Student: The target is a PTS EIIA type-4 domain-containing protein from Megamonas, possibly one domain of a longer chain. Proteins of this family belong to the system bacteria use to take up sugars and pass phosphate along. The binder is an 83-residue minibinder made of three helices. These are the starting sequences.
Target: MNKFFIKMQNIYGGCKMKFLLITHGNLAEGLLHSAKMLIGELKEVDFISFKETMGNEDLELLITNYINDNQSKELLIFTDILGGTPFNLSTLAAFEKNNIAILYGINLPTFIECYMNKDILTLDKMKKHILENASQTIGISDL
Starting binder: NDDDDDDEDDEKTLRAVESIAAILKLIQALGPGIVDKDSTKLLLRRFRKILKRISKEIPKNEMIKERIKIIQKRIDKLEKILQ

In silico complex, binder last:
Amino acid sequence: MNKFFIKMQNIYGGCKMKFLLITHGNLAEGLLHSAKMLIGELKEVDFISFKETMGNEDLELLITNYINDNQSKELLIFTDILGGTPFNLSTLAAFEKNNIAILYGINLPTFIECYMNKDILTLDKMKKHILENASQTIGISDL
Amino acid sequence: NDDDDDDEDDEKTLRAVESIAAILKLIQALGPGIVDKDSTKLLLRRFRKILKRISKEIPKNEMIKERIKIIQKRIDKLEKILQ
């Protein structure tokens, strides 16, 4: 059978996924410093610090410019807290864009897990992976 | 075909409407003491504009219209709480 729809579903090619961390204050920079200590040089990872001196318009412009500069790539935006300005403005800037996902409640183990799968998973599979593993990133040790 | 195009547009529209609903549910669960008031009000205003546009552009689907009305009422409630 000479069929053209033999699916090449295992080919994930072309676009690298980019990570953008957006947090209040220095949390993103500190998290990335810790990640570098644990797993070395990070590629295709950027951050924006939402400083007290910034207004909503300042942050919105930075996010919009970043998204516009990366339109051909899948983008995962990590934010610190649900309902915070980084989350709210990222949500507005990314709304209805299929190539962008937004995580809230970033922590170091979640970031590292995402990074280790960055070149393996598509954005859609990454979202499922995050949700499946989120409850394992915070716990109380039973001694 | 008209039927095929209408079904795809309705599907995309419903996904956008349900995305708004999911985000509002998350924000409502946190409450007014945790969310950033100013940027949350901006988010709600933008979602209201999107829903009004959708309601004008897709008059045929009564299920989506009813869903939009429910979500608009949720936005109204959240705006009052953020006052």
Where on the target does the binder sit?

Tutor: Mostly on one patch. The target's loop residues L82, G83 and G84 lead into a helix that carries T85, N88, T91 and L92, with F95 and E96 in the loop beyond it and Y104 on a nearby strand. The patch is largely greasy, with polar spots at T85 and N88 and an acid at E96. Keep in mind that nothing here has been tested at the bench: the structures, the contacts and the scores are all computed.

Student: And which parts of the binder face that patch?

Tutor: Helix 1, the loop after it, and helix 2. From helix 1, the binder's I20 rests on the target's F95, while L26 and L30 cover L82. In the loop, V35 sits against G83, and D36 bonds to G83 through its backbone and to T85. On helix 2, S39 and T40 hydrogen-bond to N88, L42 and L43 cover L92, F47 and I50 meet F95, and R53 forms a salt bridge with E96. Helix 3 makes no listed contact. This design is the first template, and a substitution is carried forward only when the result is superior by the score.

Student: Take helix 2 first. What does T to P at position 40 do?

Tutor: It is inferior by the score, so the template stays. T40 hydrogen-bonds to the target's N88. With P40 the model no longer settles on a trustworthy placement, so new contacts can't be read. Proline's side chain has no polar group to offer N88, which probably contributes.

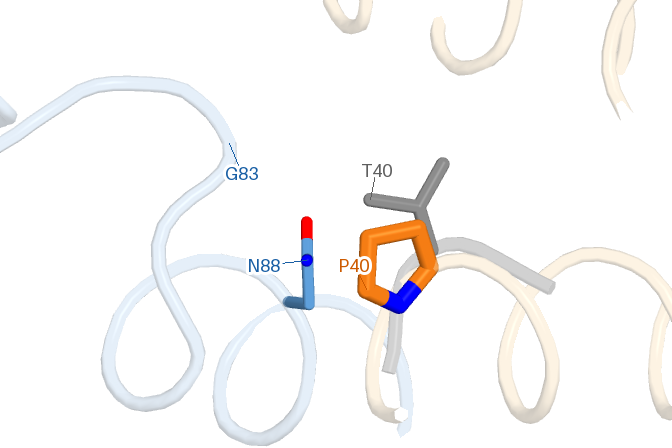
Close-up of T to P at position 40, with the target's G83 and N88; the old side chain is gray, the new one orange and the target's residues blue. In every panel, a dashed line is a polar contact in that particular model; the discussion ignores those that don't recur across predictions.

Student: Position 43 is also on helix 2. How does L to K fare there?

Tutor: By the score this substitution is inferior too, and L43 remains. The leucine lies against the target's T91 and L92, and the lysine variant has no reliably predicted pose. A likely reason is that a charged side chain is a poor match for the greasy surface of L92.

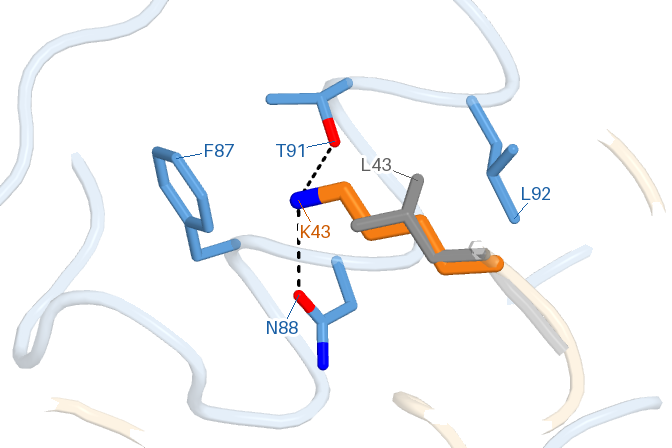
Close-up of L to K at position 43, with the target's F87, N88, T91 and L92.

Student: Now a step with two substitutions: D to N at position 36, in the loop, and S to G at position 39, at the start of helix 2. Does the pair help?

Tutor: No, the pair is inferior by the score and is not kept. In the template, D36 pairs backbone to backbone with the target's G83, touches G84 and hydrogen-bonds to T85, while S39 hydrogen-bonds to T85 and N88. The variant's pose is too uncertain to show which of these survive. The pair removes an acid and a hydroxyl, and either loss could matter; this step can't separate them.

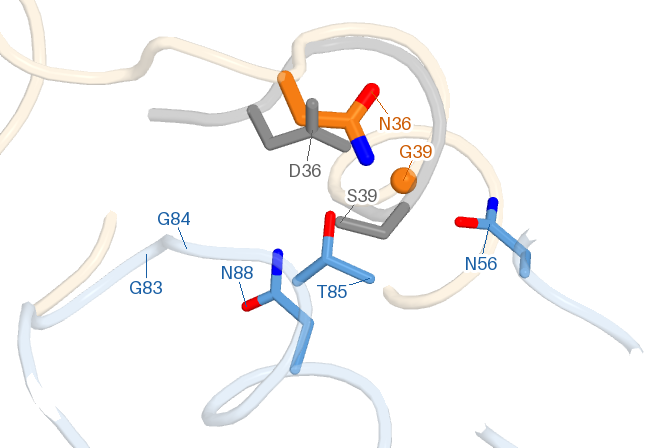
Close-up of D to N at position 36 and S to G at position 39, laid onto the earlier design's pose, with the target's N56, G83, G84, T85 and N88.

Student: On helix 1, S to T at position 19 adds a single methyl group. What happens?

Tutor: The result is superior by the score, so T19 enters the template. The contacts don't explain it well. Both S19 and T19 only graze the target's F95. Elsewhere, the binder's L26 moves from L82 to F87, and V35 picks up I81 and G84, but I20 loses F95 and S39 loses its hydrogen bond to T85. That is a mixed exchange, and the cause stays open.

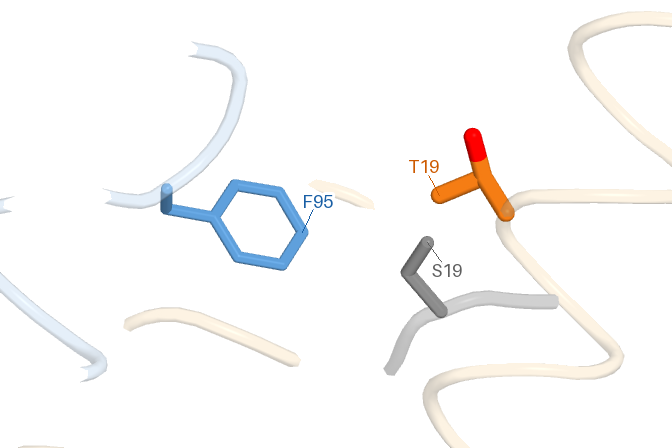
Close-up of S to T at position 19, with the target's F95.

Student: With T19 in place, consider L to G at position 42, on helix 2. That strips off a whole greasy side chain. Is it tolerated?

Tutor: It is more than tolerated: G42 is superior by the score and joins the template. In this template L42 makes only slight contact with the target's L89 and L92, and G42 still grazes L92. Meanwhile the binder's D36 gains hydrogen bonds to H24 and to the backbone of T85, though V35 lets go of I81 and G84. Perhaps little is lost at position 42 because little was held there.

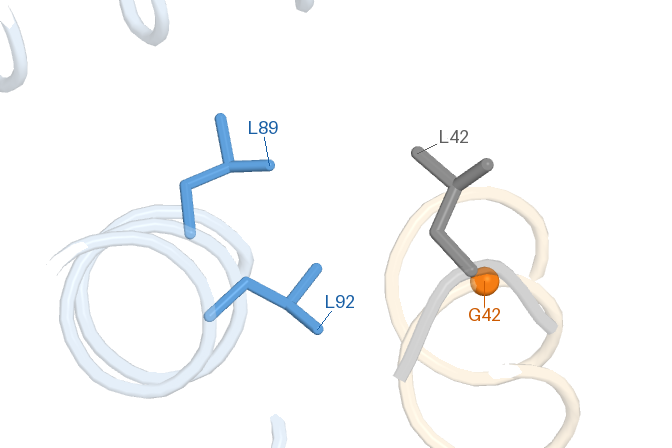
Close-up of L to G at position 42, with the target's L89 and L92.

Student: The loop and helix 2 change together in this step: D to S at position 36 and L to H at position 43. How does the pair score?

Tutor: Far inferior, so the template keeps D36 and L43. D36 now hydrogen-bonds to the target's H24 and T85 as well as pairing with G83, and L43 covers N88, T91 and L92. The variant's predicted pose can't be trusted at either position. The step swaps an acid for a small neutral residue and a greasy residue for a polar one, and both changes plausibly hurt, but their shares are unknown.

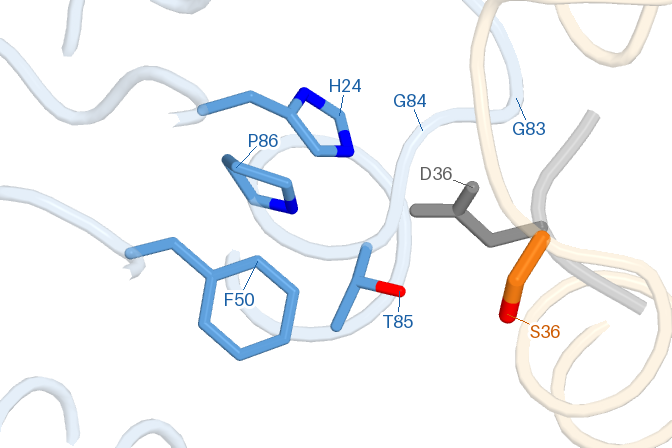
Close-up of D to S at position 36, laid onto the earlier design's pose, with the target's H24, F50, G83, G84, T85 and P86.

Student: What about V to R at position 35, in the loop, together with L to V at position 43?

Tutor: This combination is also far inferior by the score, and neither substitution is kept. V35 sits on the target's G83, while R35 reaches I81 instead. V43 still covers N88 and L92 but gives up T91. Two other contacts disappear: the binder's L30 with L82, and T40 with the backbone of G83. Valine is smaller than leucine, which fits the lost contact at T91, but the step doesn't say which substitution costs more.

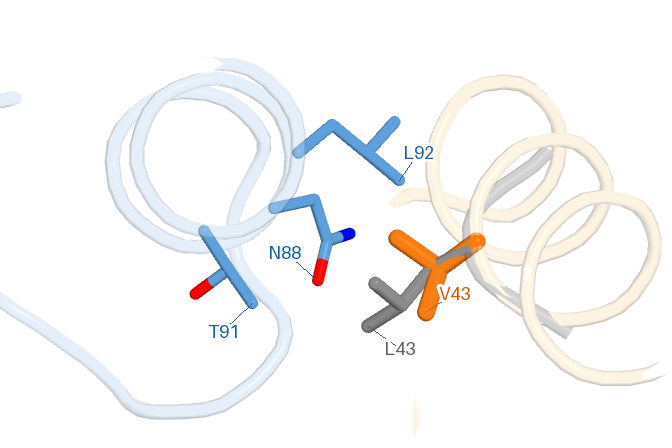
Close-up of L to V at position 43, with the target's N88, T91 and L92.

Student: E to N at position 57 is further along helix 2. Does a residue there matter?

Tutor: By the score it does: N57 is far inferior, and E57 stays. Yet E57 has no steady contact with the target, and the variant gives no dependable pose to compare. The contacts therefore offer no explanation. A position away from the interface can still carry a predicted cost.

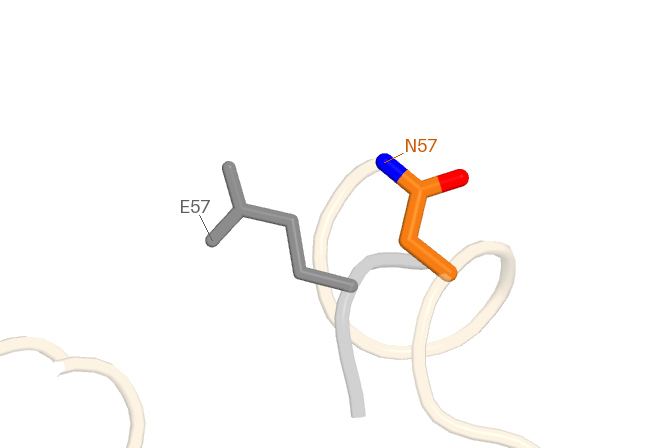
Close-up of E to N at position 57, laid onto the earlier design's pose, with no target residue close enough to be drawn.

Student: Back to position 40, this time T to G. Is it any different from proline?

Tutor: Glycine is far inferior by the score, so T40 holds its place. In this template T40 hydrogen-bonds to the target's N88 and to the backbone of G83. Once more the model can't place the variant with confidence. Glycine has no side chain with which to make either bond, a reading that fits the proline result as well.

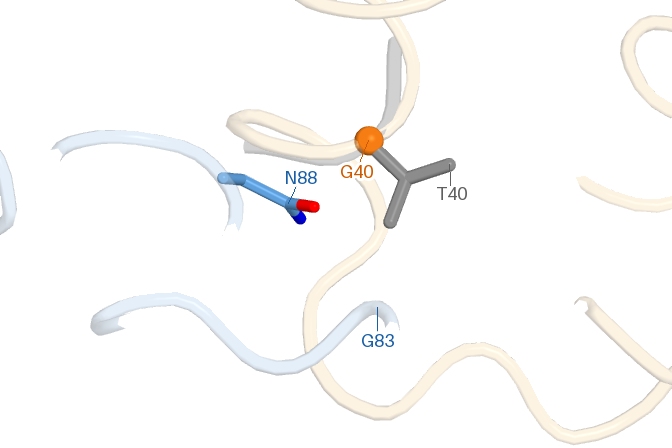
Close-up of T to G at position 40, with the target's G83 and N88.

Student: Here V to R at position 35 returns with a different partner, I to P at position 50 on helix 2. What is the outcome?

Tutor: Far inferior by the score, and the template is unchanged. V35 lies against the target's G83 and I50 against F95, but no believable pose emerges for the pair. Arginine puts a charge where a greasy side chain sat, which may be part of the problem. Proline could be the larger part, and nothing here separates them.

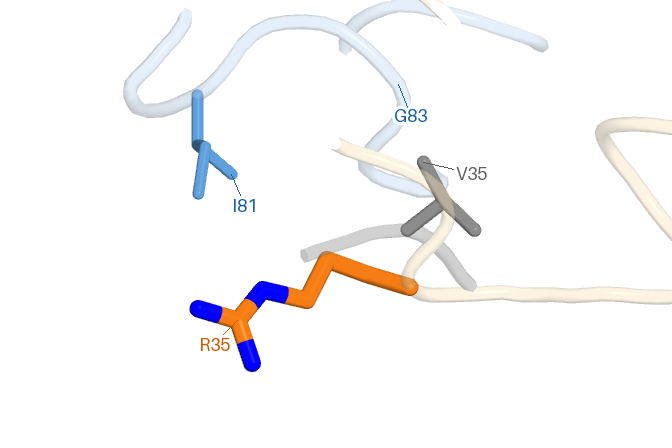
Close-up of V to R at position 35, with the target's I81 and G83.

Student: I to L at position 27, on helix 1, trades one greasy residue for another of the same size. Does the score notice?

Tutor: Hardly. The two designs are level by the score, and the template keeps I27. Neither side chain has a steady contact with the target, so a near-neutral result is unsurprising for such a conservative swap.

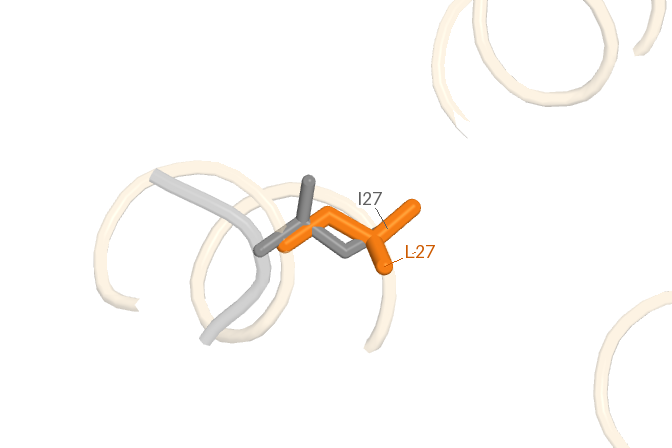
Close-up of I to L at position 27, with no target residue close enough to be drawn.

Student: Two substitutions again: I to R at position 34, in the loop, and G back to L at position 42. Do they improve on the template?

Tutor: They do. The pair is superior by the score, and both R34 and L42 are carried forward. I34 grazes the target's I81 and L82, while R34 grazes only L82. L42 now rests properly on L92, where G42 barely reached. On helix 1, A16 gains E96, and T19 and I20 gain F95. In exchange, L26 loses F87, and D36 loses its hydrogen bonds to H24 and to the backbone of T85. Leucine's greasy contact with L92 is a plausible help, but the gain belongs to the pair.

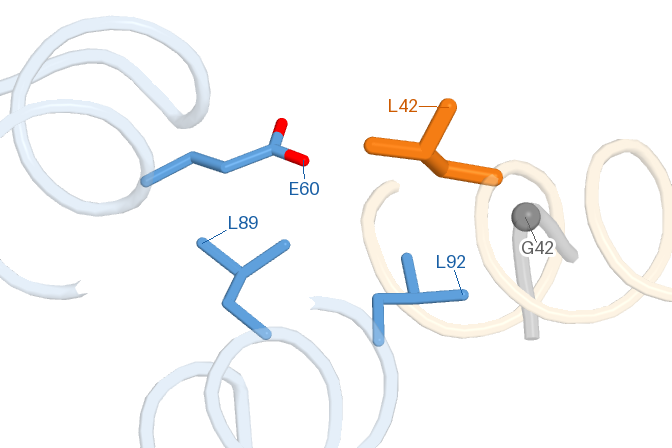
Close-up of G to L at position 42, with the target's E60, L89 and L92.

Student: The step here is V to T at position 35 with T to H at position 40. Both new residues are polar. How do they do?

Tutor: Together they are far inferior by the score, so V35 and T40 remain. The whole pose shifts. V35's contact with the target's G83 gives way to a hydrogen bond from T35's backbone to T85, and H40 only brushes N88, where T40 hydrogen-bonds. D36 regains H24 and the backbone of T85, and L26 regains F87, but A16 loses E96, and T19 and I20 lose F95. The lost contacts on helix 1 may outweigh the regained ones, though the shift blurs the role of each substitution.

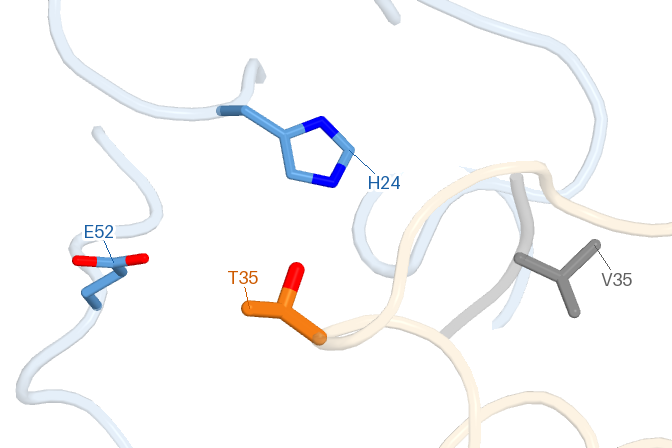
Close-up of V to T at position 35, the old binder laid onto the new pose, with the target's H24 and E52.

Student: Now L to F at position 30, at the end of helix 1, and D to E at position 36. Each keeps the character of the original but makes it larger. Is that useful?

Tutor: Yes, the pair is superior by the score, and F30 and E36 enter the template. F30 touches the target's I81 as well as L82. E36 keeps everything D36 had at G83, G84 and T85, then adds H24 and a hydrogen bond to the backbone of T85. The longer acid may simply reach more of the target, but this step alone can't divide the credit between the two.

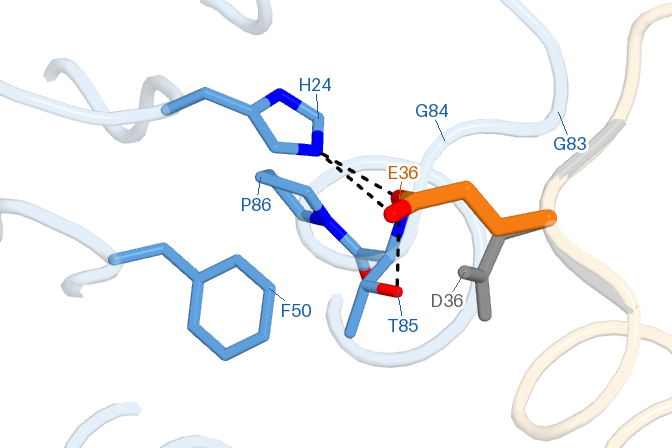
Close-up of D to E at position 36, with the target's H24, F50, G83, G84, T85 and P86.

Student: So consider F back to L at position 30, joined by D to A at position 9, near the start of helix 1. What does the score say?

Tutor: The result is about level with the template, which keeps F30 and D9. L30 retains L82 but loses I81. Position 9 has no steady contact with the target before or after. The binder's L26 also loses Y104, and S39 no longer rests on N88. Leucine is still greasy enough for L82, which may be why so little changes, although an effect from position 9 could be hiding a small cost.

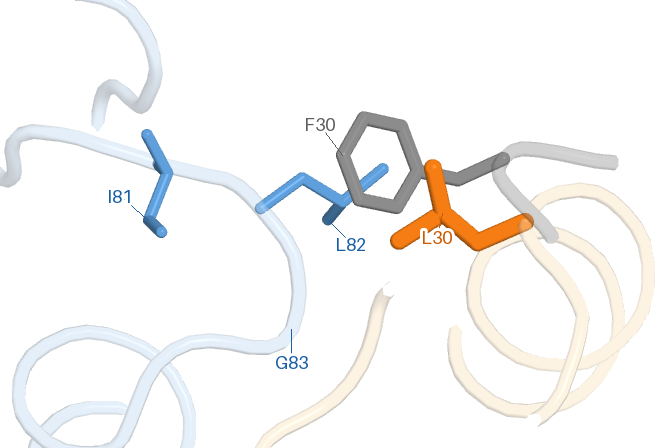
Close-up of F to L at position 30, with the target's I81, L82 and G83.

Student: In the loop, G to P at position 31 comes with V to I at position 35. Isoleucine is still greasy, so does the pair hold up?

Tutor: It is inferior by the score, and the template stays put. I35 sits on the target's G83 just as V35 does, and position 31 has no steady contact in either design. The listed contacts don't account for the drop. Proline is more rigid than glycine and might strain the loop, but that is a guess, and isoleucine isn't cleared of blame.

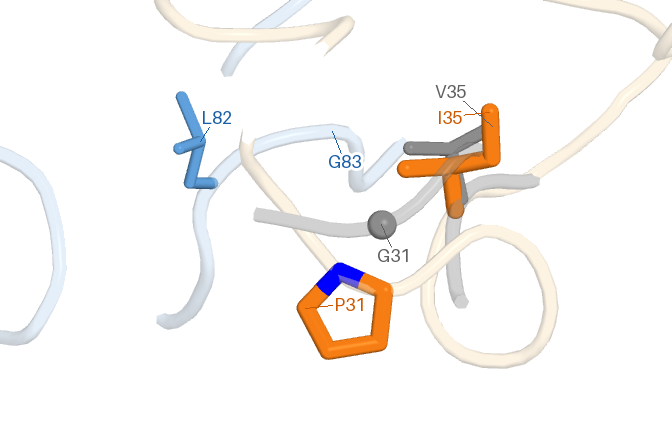
Close-up of G to P at position 31 and V to I at position 35, with the target's L82 and G83.

Student: Helix 3 hasn't come up yet. What follows from I to A at position 68 and Q to I at position 72?

Tutor: The score is about level, and the template keeps I68 and Q72. Neither position has a steady contact with the target in either design. Being away from the interface probably explains the small effect, though two opposite effects could also cancel.

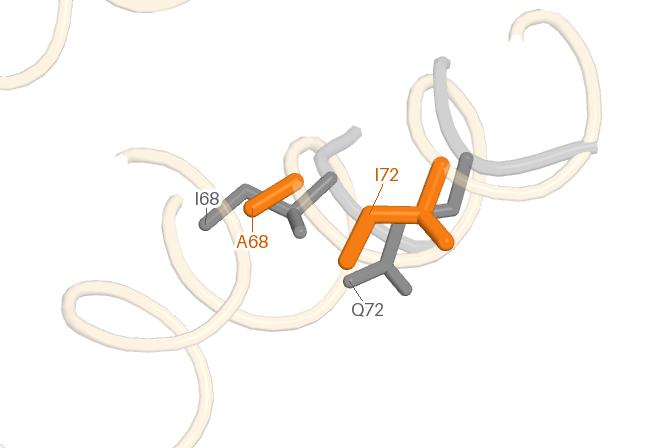
Close-up of I to A at position 68 and Q to I at position 72, with no target residue close enough to be drawn.

Student: Position 36 again, with E to H, plus F to Y at position 47 on helix 2. Which way does this go?

Tutor: Far inferior by the score; E36 and F47 stay. H36 keeps the backbone pairing with the target's G83, the contact with G84 and a hydrogen bond to T85, but loses H24 and the bond to the backbone of T85. Y47 still rests on F95. Elsewhere I23 gains F87, and L43 loses T91. Losing the acid is the likelier cost, since the contacts at position 36 thin out while those at 47 don't, but tyrosine's added hydroxyl can't be ruled out.

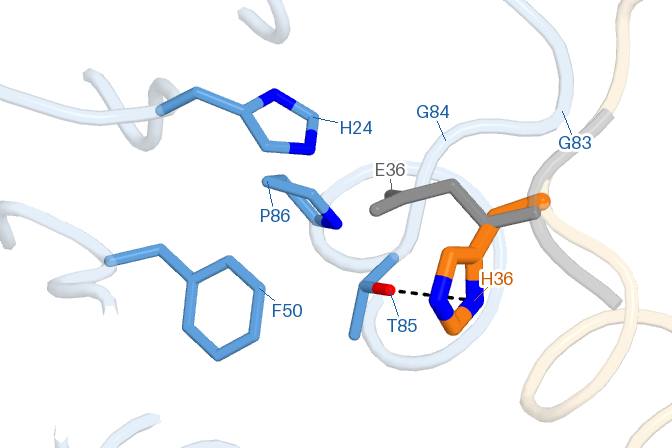
Close-up of E to H at position 36, with the target's H24, F50, G83, G84, T85 and P86.

Student: And F to L at position 30 with R to K at position 34, which keeps the positive charge?

Tutor: About level by the score, so the template holds on to F30 and R34. L30 again keeps the target's L82 and gives up I81. K34 grazes L82, where R34 has no steady contact. Both substitutions preserve the basic character of the side chain, greasy at 30 and positive at 34, which may be why the score scarcely moves.

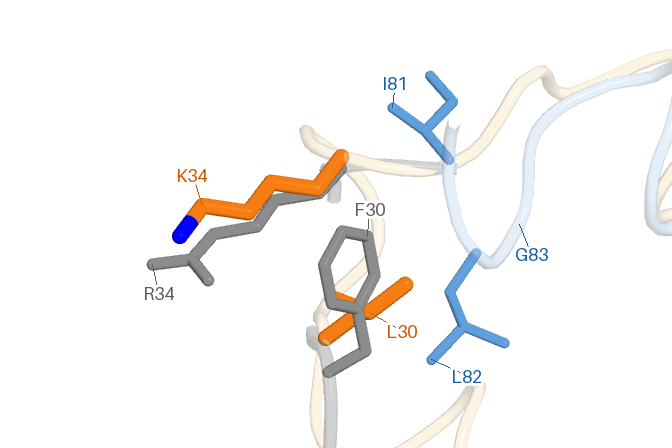
Close-up of F to L at position 30 and R to K at position 34, with the target's I81, L82 and G83.

Student: Which design is the overall best, then, and how does it compare with the start?

Tutor: It is the template that carries T19, F30, R34 and E36, with L42 back as it began. It is far superior to the starting design by the score, and its predicted interface is confident.
Best design: NDDDDDDEDDEKTLRAVETIAAILKLIQAFGPGRVEKDSTKLLLRRFRKILKRISKEIPKNEMIKERIKIIQKRIDKLEKILQ

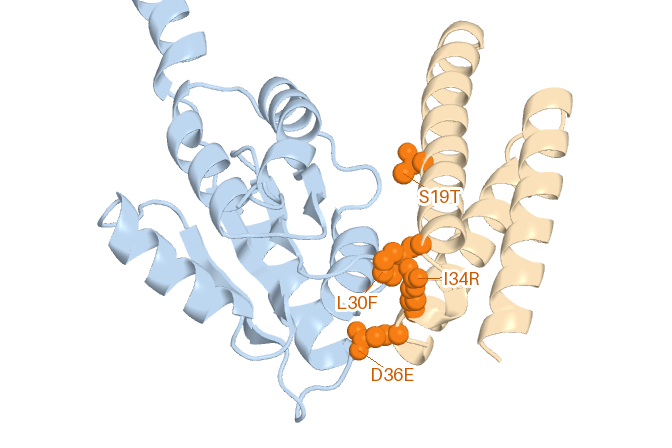
The whole final complex, with the target in pale blue, the binder in pale orange, and the side chains that differ from the start as orange spheres.

Student: What does this target want from a binder, and what should be avoided?

Tutor: The predictions favor an acid at binder position 36, facing the target's H24, G83, G84 and T85. Both D and E serve there, and E makes more contacts. N, S and H all appear in inferior designs, though always beside another substitution. At position 40 they favor T, whose hydrogen bond to N88 is not matched by P, G or H; P and G fail on their own, while H came with a partner. S39 bonds to T85 and N88 too, but its only test was shared.

Student: And the greasy positions?

Tutor: Position 43 favors leucine against T91 and L92. Lysine alone is inferior there, and H and V appear only in inferior pairs. Position 35 seems to want valine on G83, since R, T and I all sit in inferior pairs, so the case is suggestive rather than isolated. Position 30 needs something greasy for L82, and F or L will do. Position 42 is flexible: G is superior in one template, and L returns in a superior pair. F47 and I50 cover F95, and neither Y47 nor P50 has been tried alone.

Student: Anything outside the main contacts?

Tutor: T19 is favored over S19 for reasons the contacts leave unclear. Position 34 accepts R or K without a firm contact. E57 is a warning, because replacing it is costly in the predictions even though it doesn't touch the target. What the predictions favor, in short, is a greasy surface over L82, L92 and F95, an acid near H24 and T85, and a small hydroxyl side chain at N88. What they advise against is charge at position 43, loss of the acid at 36, and loss of the threonine at 40.